An acidic protein surface interspersed with exposed hydrocarbon poses a chemical problem: a binder must cover the greasy side chains without stranding charged groups away from water. The SANT domain of the ISWI chromatin-remodeling complex ATPase ISW1, from Saccharomyces cerevisiae, presented such a site to a 123-residue nanobody.

Target sequence: NKRTYSEEEDRFILLMLFKYGLDRDDVYELVRDEIRDCPLFELDFYFRSRTPVELARRGNTLLQC

Starting nanobody: EVQLVESGGGLVQPGGSLTLSCAASGFTASSALMAWYRQAPGKKRELVAGISSGGGAEYMDSVKGRFTISRDNAKNSVYLQMNSLRAEDTAVYYCATLVFSISPGDPGYYPLWGQGTLVTVSS

Here is the predicted structure of the unmutated complex.
């Protein structure tokens, strides 16, 4: 079943949203690209395989509208 | 001030074992992704193993079944148990974590490294 996001994965998503801003249509594609570029996530196959849609769902949960 | 200090390296015969230690200070290691990297002479630094804040561990393929990463939260420390060592495991081993920066105008992240500990596997 579903793996949950770790504390550092959640922090990374929030940091990237702060960096790029929520008003960009492509912000979650940028978050995915940052995950794939981060050396310490190289063996984190779950996090590296998240789609922009999945990252957006997690991002919205973390921001709590 | 955040720091990582590795220890436990040394000279060992093929098939032998070593335990590396990484003491973290200035932050709570149990809330961070902690990792071991290694760098052999003339090669790029490569990720060997990582342990998430939730305790999940991942390993590069060539060390699976031989190396175990673990965490001792009371000591704010991370370990790498290395068994069945081979000559190709010879390297300087570095402990690493991700540091997050919330600087207005330039938020980002960077790896924090220790000074490294040398492991020599010699036949």
């Amino acid at each position: 079943n579903k793996r949950t996001y770790s504390e550092e994965e959640d922090r990374f998503i929030l940091l990237m949203l702060f960096k790029y801003g929520l008003d960009r249509d492509d912000v979650y594609e940028l978050v995915r690209d940052e995950i794939r570029d981060c050396p310490l996530f190289e063996l984190d196959f779950y996090f590296r395989s998240r789609t922009p849609v999945e990252l957006a769902r997690r991002g919205n949960t973390l921001l709590q509208c | 001030e955040v720091q990582l200090v590795e220890s436990g390296g040394g000279l060992v015969q093929p098939g032998g074992s070593l335990t590396l230690s990484c003491a973290a200070s200035g932050f709570t290691a149990s809330s961070a992704l902690m990792a071991w990297y290694r760098q052999a002479p003339g090669k790029k630094r490569e990720l060997v193993a990582g342990i998430s804040s939730g305790g999940g561990a991942e390993y590069m393929d060539s060390v699976k079944g031989r190396f175990t990463i673990s965490r001792d939260n009371a000591k704010n420390s991370v370990y790498l148990q290395m068994n069945s060592l081979r000559a190709e495991d010879t390297a300087v081993y570095y402990c690493a974590t991700l540091v997050f920066s919330i600087s207005p105008g330039d938020p980002g992240y960077y790896p924090l490294w220790g000074q490294g500990t040398l492991v020599t596997v010699s036949s």

All structures and all gains or losses in binding described here were computed, and none was checked by experiment.

At the start, the binder's CDR3 loop lay across target F12, L15, M16 and F18. Binder L33, Y37, L47 and L98 covered the target loop from C38 to L43, while binder S53 hydrogen-bonded to target E7 and E8.

The first trial changed binder E to P at position 58 and I to F at position 102, and predicted affinity rose. Proline kept glutamate's contact with target L43 while removing a negative charge near an acidic surface. Where isoleucine had reached only target F18, phenylalanine also met L14 and L15. Either mutation could have helped, and both were carried forward.

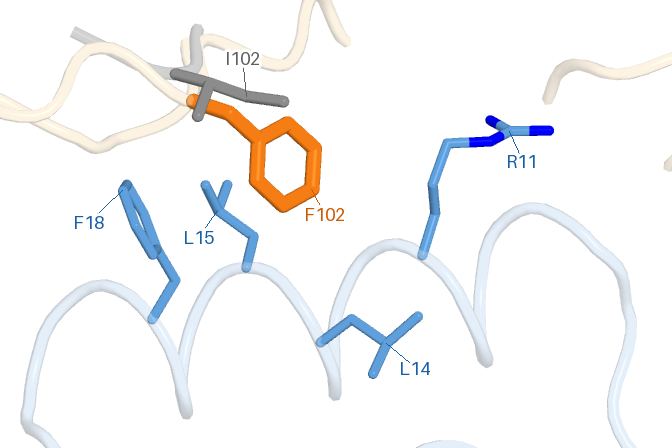
I to F at position 102, with the old side chain gray, the new one orange, and target R11, L14, L15 and F18 blue. Each close-up shows one of several predicted models, with close polar atoms joined by dashes; the text goes by what most predictions agree on, which may be fewer bonds.

The next trial combined A to H at position 32, S to Y at position 52 and P to V at position 111, giving a slightly better predicted binder. Histidine, like alanine, only grazed target E8. Tyrosine rested against target S6 and E8 and hydrogen-bonded to D44, while valine met target P39 and L40, improving on proline's faint contact. The credit could not be divided, and all three were kept.

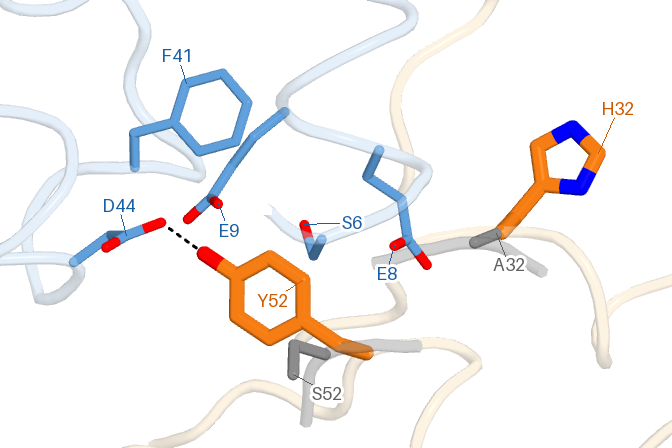
S to Y at position 52 and A to H at position 32, with target S6, E8 and D44.

Reverting Y to S at position 52 then raised predicted affinity slightly. The ring's contacts disappeared, but neighboring binder S53 recovered its packing against target E7 and its hydrogen bond to that residue's backbone. A small side chain apparently let its neighbor sit better. This became the best design so far, retaining H32, P58, F102 and V111.

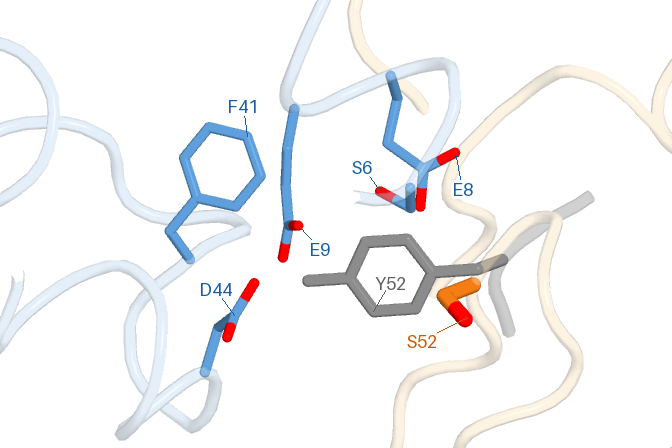
Y to S at position 52, with target S6, E8 and D44.

Changing A to K at position 35 and S to A at position 53 was predicted to destabilize the complex greatly. Lysine added a hydrogen bond to the backbone of target L40, but binder L33 lost its hold on L40 and F41. Alanine, lacking a hydroxyl, made none of serine's bonds to target E7 and E8. Crowding, lost polar pairing or both may have been responsible, and the pair was discarded.

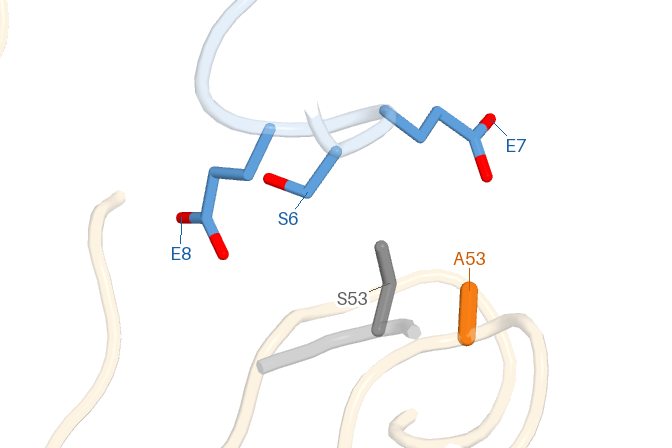
S to A at position 53, with target S6, E7 and E8.

A trial of S to T at position 31, S to Y at position 52 and P to H at position 58 gave a poorer predicted binder and was dropped. Threonine preserved the backbone hydrogen bond to target R11, and both new rings reached target D44. Yet binder S53 again let go of target E7, suggesting that the tyrosine's added contacts came at its neighbor's expense, although the other mutations may have contributed.

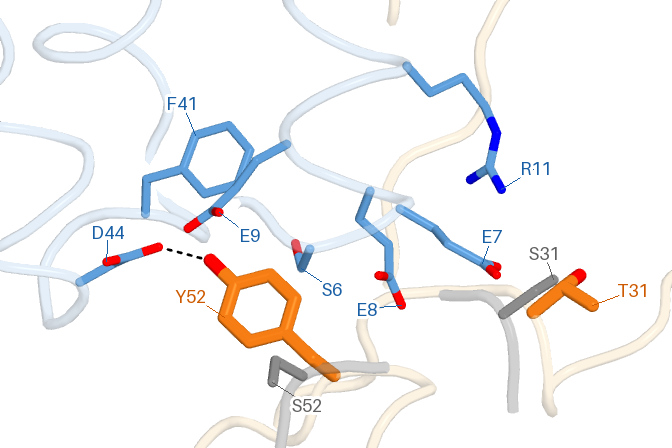
S to Y at position 52 and S to T at position 31, with target E7, E8, R11 and D44.

With T to D at position 28 and F to L at position 100, predicted affinity stayed about level, and neither was adopted. Position 28 had no lasting contact with the target before or after. Leucine covered target R11, F12 and L15, as phenylalanine had.

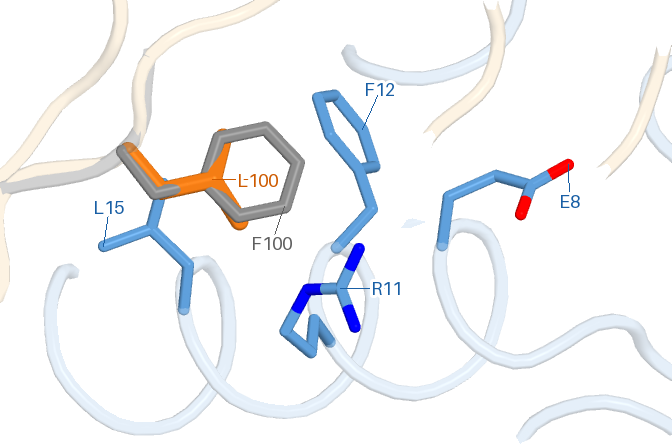
F to L at position 100, with target E8, R11, F12 and L15.

On its own, F to L at position 100 gave an essentially equivalent predicted binder. Leucine held target R11 and L15, though this time it missed F12. An aliphatic side chain therefore seemed an adequate substitute for the ring, but without a gain, F100 remained.

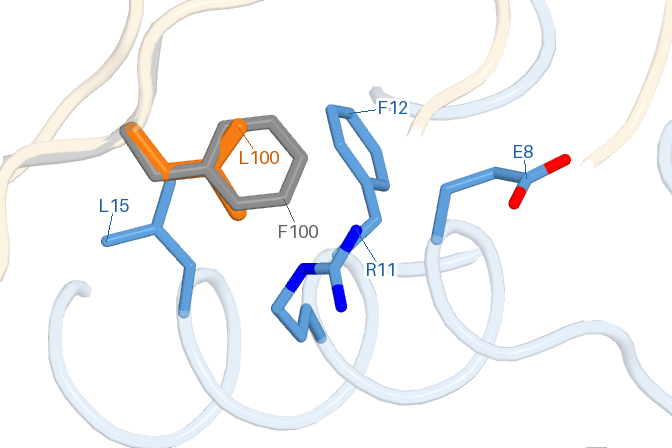
The single mutation F to L at position 100, with target R11, F12 and L15.

Returning F to I at position 102 left the predicted stability of the complex about the same. Isoleucine kept target F18 but gave up R11, L14 and L15. The ring's wider reach thus seemed to matter little, hinting that the first trial's gain owed more to position 58, though that mutation was never isolated. F102 stayed.

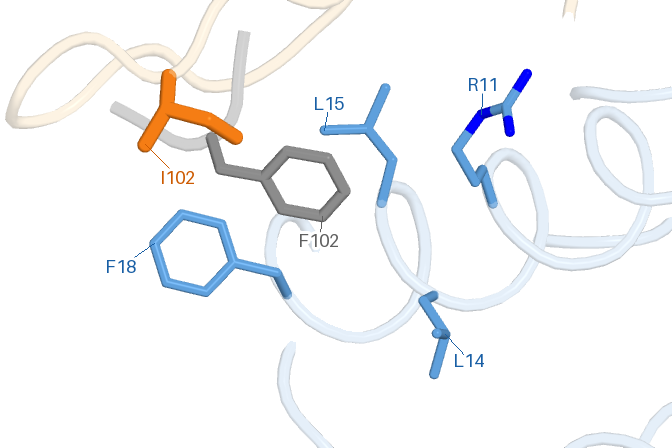
F to I at position 102, with target R11, L14, L15 and F18.

Next came S to L at position 52, P to L at position 104 and V to L at position 111, and predicted affinity fell. Binder L52 only brushed a polar patch that included target E8, E9 and D44. Binder L104 kept the contact with target F18, and L111 touched target P39 as well as L40. A greasy group among acids may have been a poor match, but the contacts identified no clear cause. None was kept.

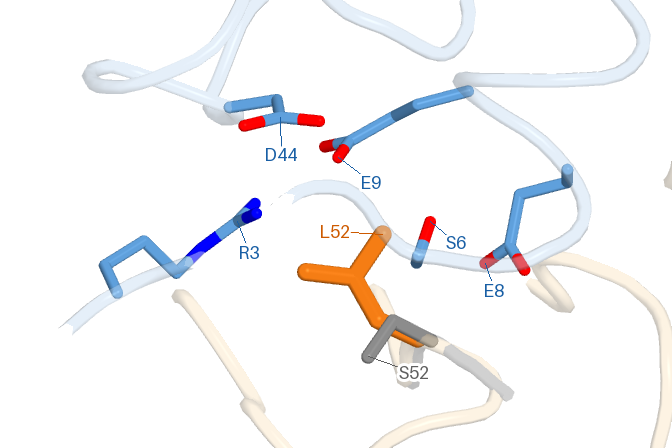
S to L at position 52, with target R3, S6, E8, E9 and D44.

The mutation P to Y at position 58 scarcely altered predicted affinity and was not retained. Tyrosine lay against target L43, as proline had, and added a hydrogen bond to the backbone of L40. Such a bond replaces bonds to water, which may explain why it brought no net benefit.

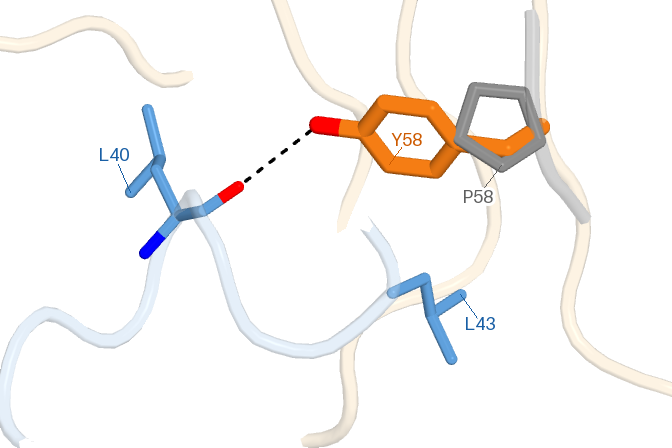
P to Y at position 58, with target L40 and L43.

Changing Y to L at position 109 produced a far poorer predicted binder. Tyrosine had spanned target F12, M16 and C38, whereas leucine exchanged C38 for L15. Binder F100 also lost target F12, and binder F102 lost target L14 and F18. The large, flat ring probably both bridged the target's helix and loop and supported the rest of CDR3, so hydrophobicity alone was insufficient. Y109 stayed.

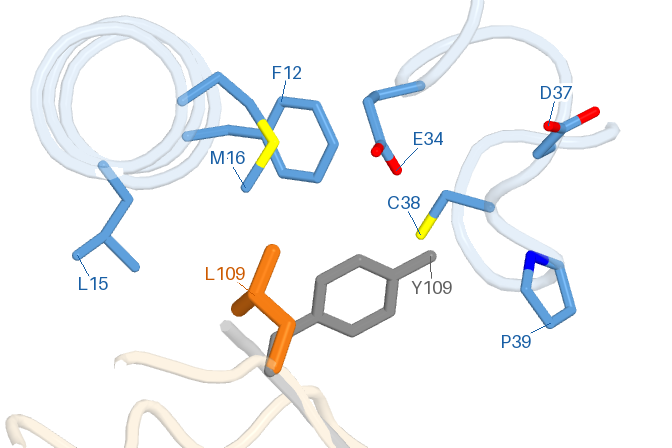
Y to L at position 109, with target F12, L15, M16 and C38.

Together, S to Y at position 53 and F to D at position 102 were predicted to destabilize the complex severely. Tyrosine still touched target E7 and E8, but of serine's hydrogen bonds only the one from the binder backbone to E8 survived. Aspartate hardly reached target L15 and F18, a nonpolar patch offering a charge little compensation for lost water. Either mutation could explain the decline, and both were rejected.

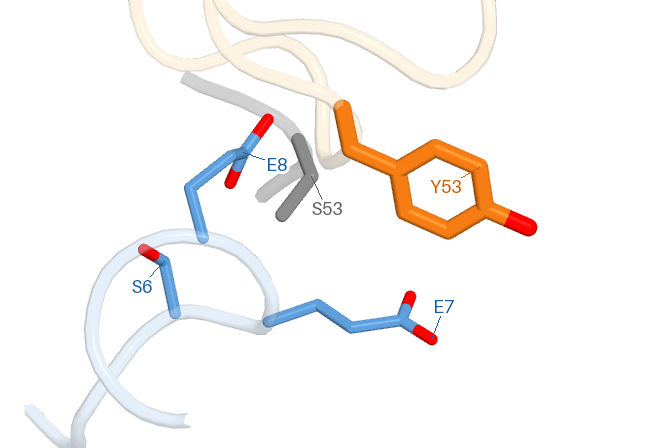
S to Y at position 53, with target S6, E7 and E8.

After G to Y at position 108, predicted affinity fell below that of the best design so far. Glycine had merely skimmed target L15, while tyrosine pressed against L15, F18 and K19. However, binder P104 and P107 lost target F18, and binder F102 lost target L14. The ring may have displaced its neighbors, or the loop may have needed glycine's backbone freedom. Glycine was retained.

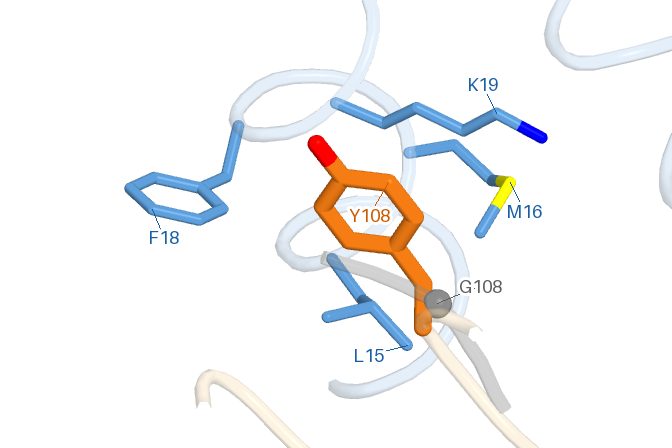
G to Y at position 108, with target L15, M16, F18 and K19.

Another trial joined P to Y at position 58, F to D at position 100 and P to M at position 104, and predicted affinity fell sharply. Tyrosine gained hydrogen bonds to target R3 and D44, but aspartate lost target R11 and F12, keeping only L15, and methionine left target F18. Since Y58 alone had been neutral, the likelier causes were a charge on the hydrophobic helix face and the loss of a loop-stiffening proline. The set was discarded.

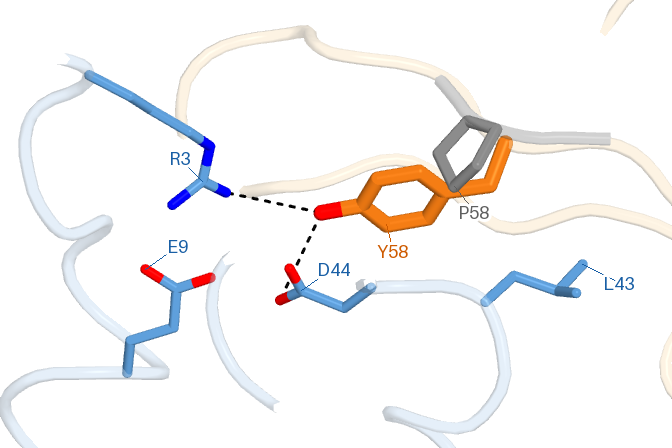
P to Y at position 58, with target R3, E9, L43 and D44.

The best design overall came from the third trial and was a far better predicted binder than the start, with a confidently modelled interface. It carried A to H at position 32, E to P at position 58, I to F at position 102 and P to V at position 111.

Final nanobody: EVQLVESGGGLVQPGGSLTLSCAASGFTASSHLMAWYRQAPGKKRELVAGISSGGGAPYMDSVKGRFTISRDNAKNSVYLQMNSLRAEDTAVYYCATLVFSFSPGDPGYYVLWGQGTLVTVSS

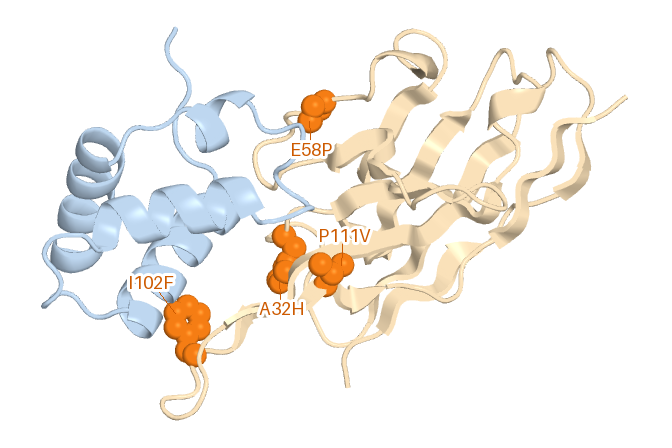
The final complex, with the target pale blue, the binder pale orange and side chains that differ from the start as orange spheres.

For this target, the predictions favored a hydrophobic CDR3 over the helix bearing F12, L15, M16 and F18. Binder Y109 was the clearest requirement, while F or L served at position 100 and F or I at position 102. Against the target loop around L40 and L43, the favored design used binder L33, A35, Y37, L47, L98 and V111, with uncharged P or Y equally acceptable at position 58. Beside target E7 and E8, small, polar serines were preferred at binder positions 52 and 53. The predictions disfavored tyrosine at positions 52 and 108 and, on the evidence of combined mutations only, replacing S53 or P104 or putting a charge at positions 35, 100 or 102. New contacts tended not to pay when they cost neighboring residues their own.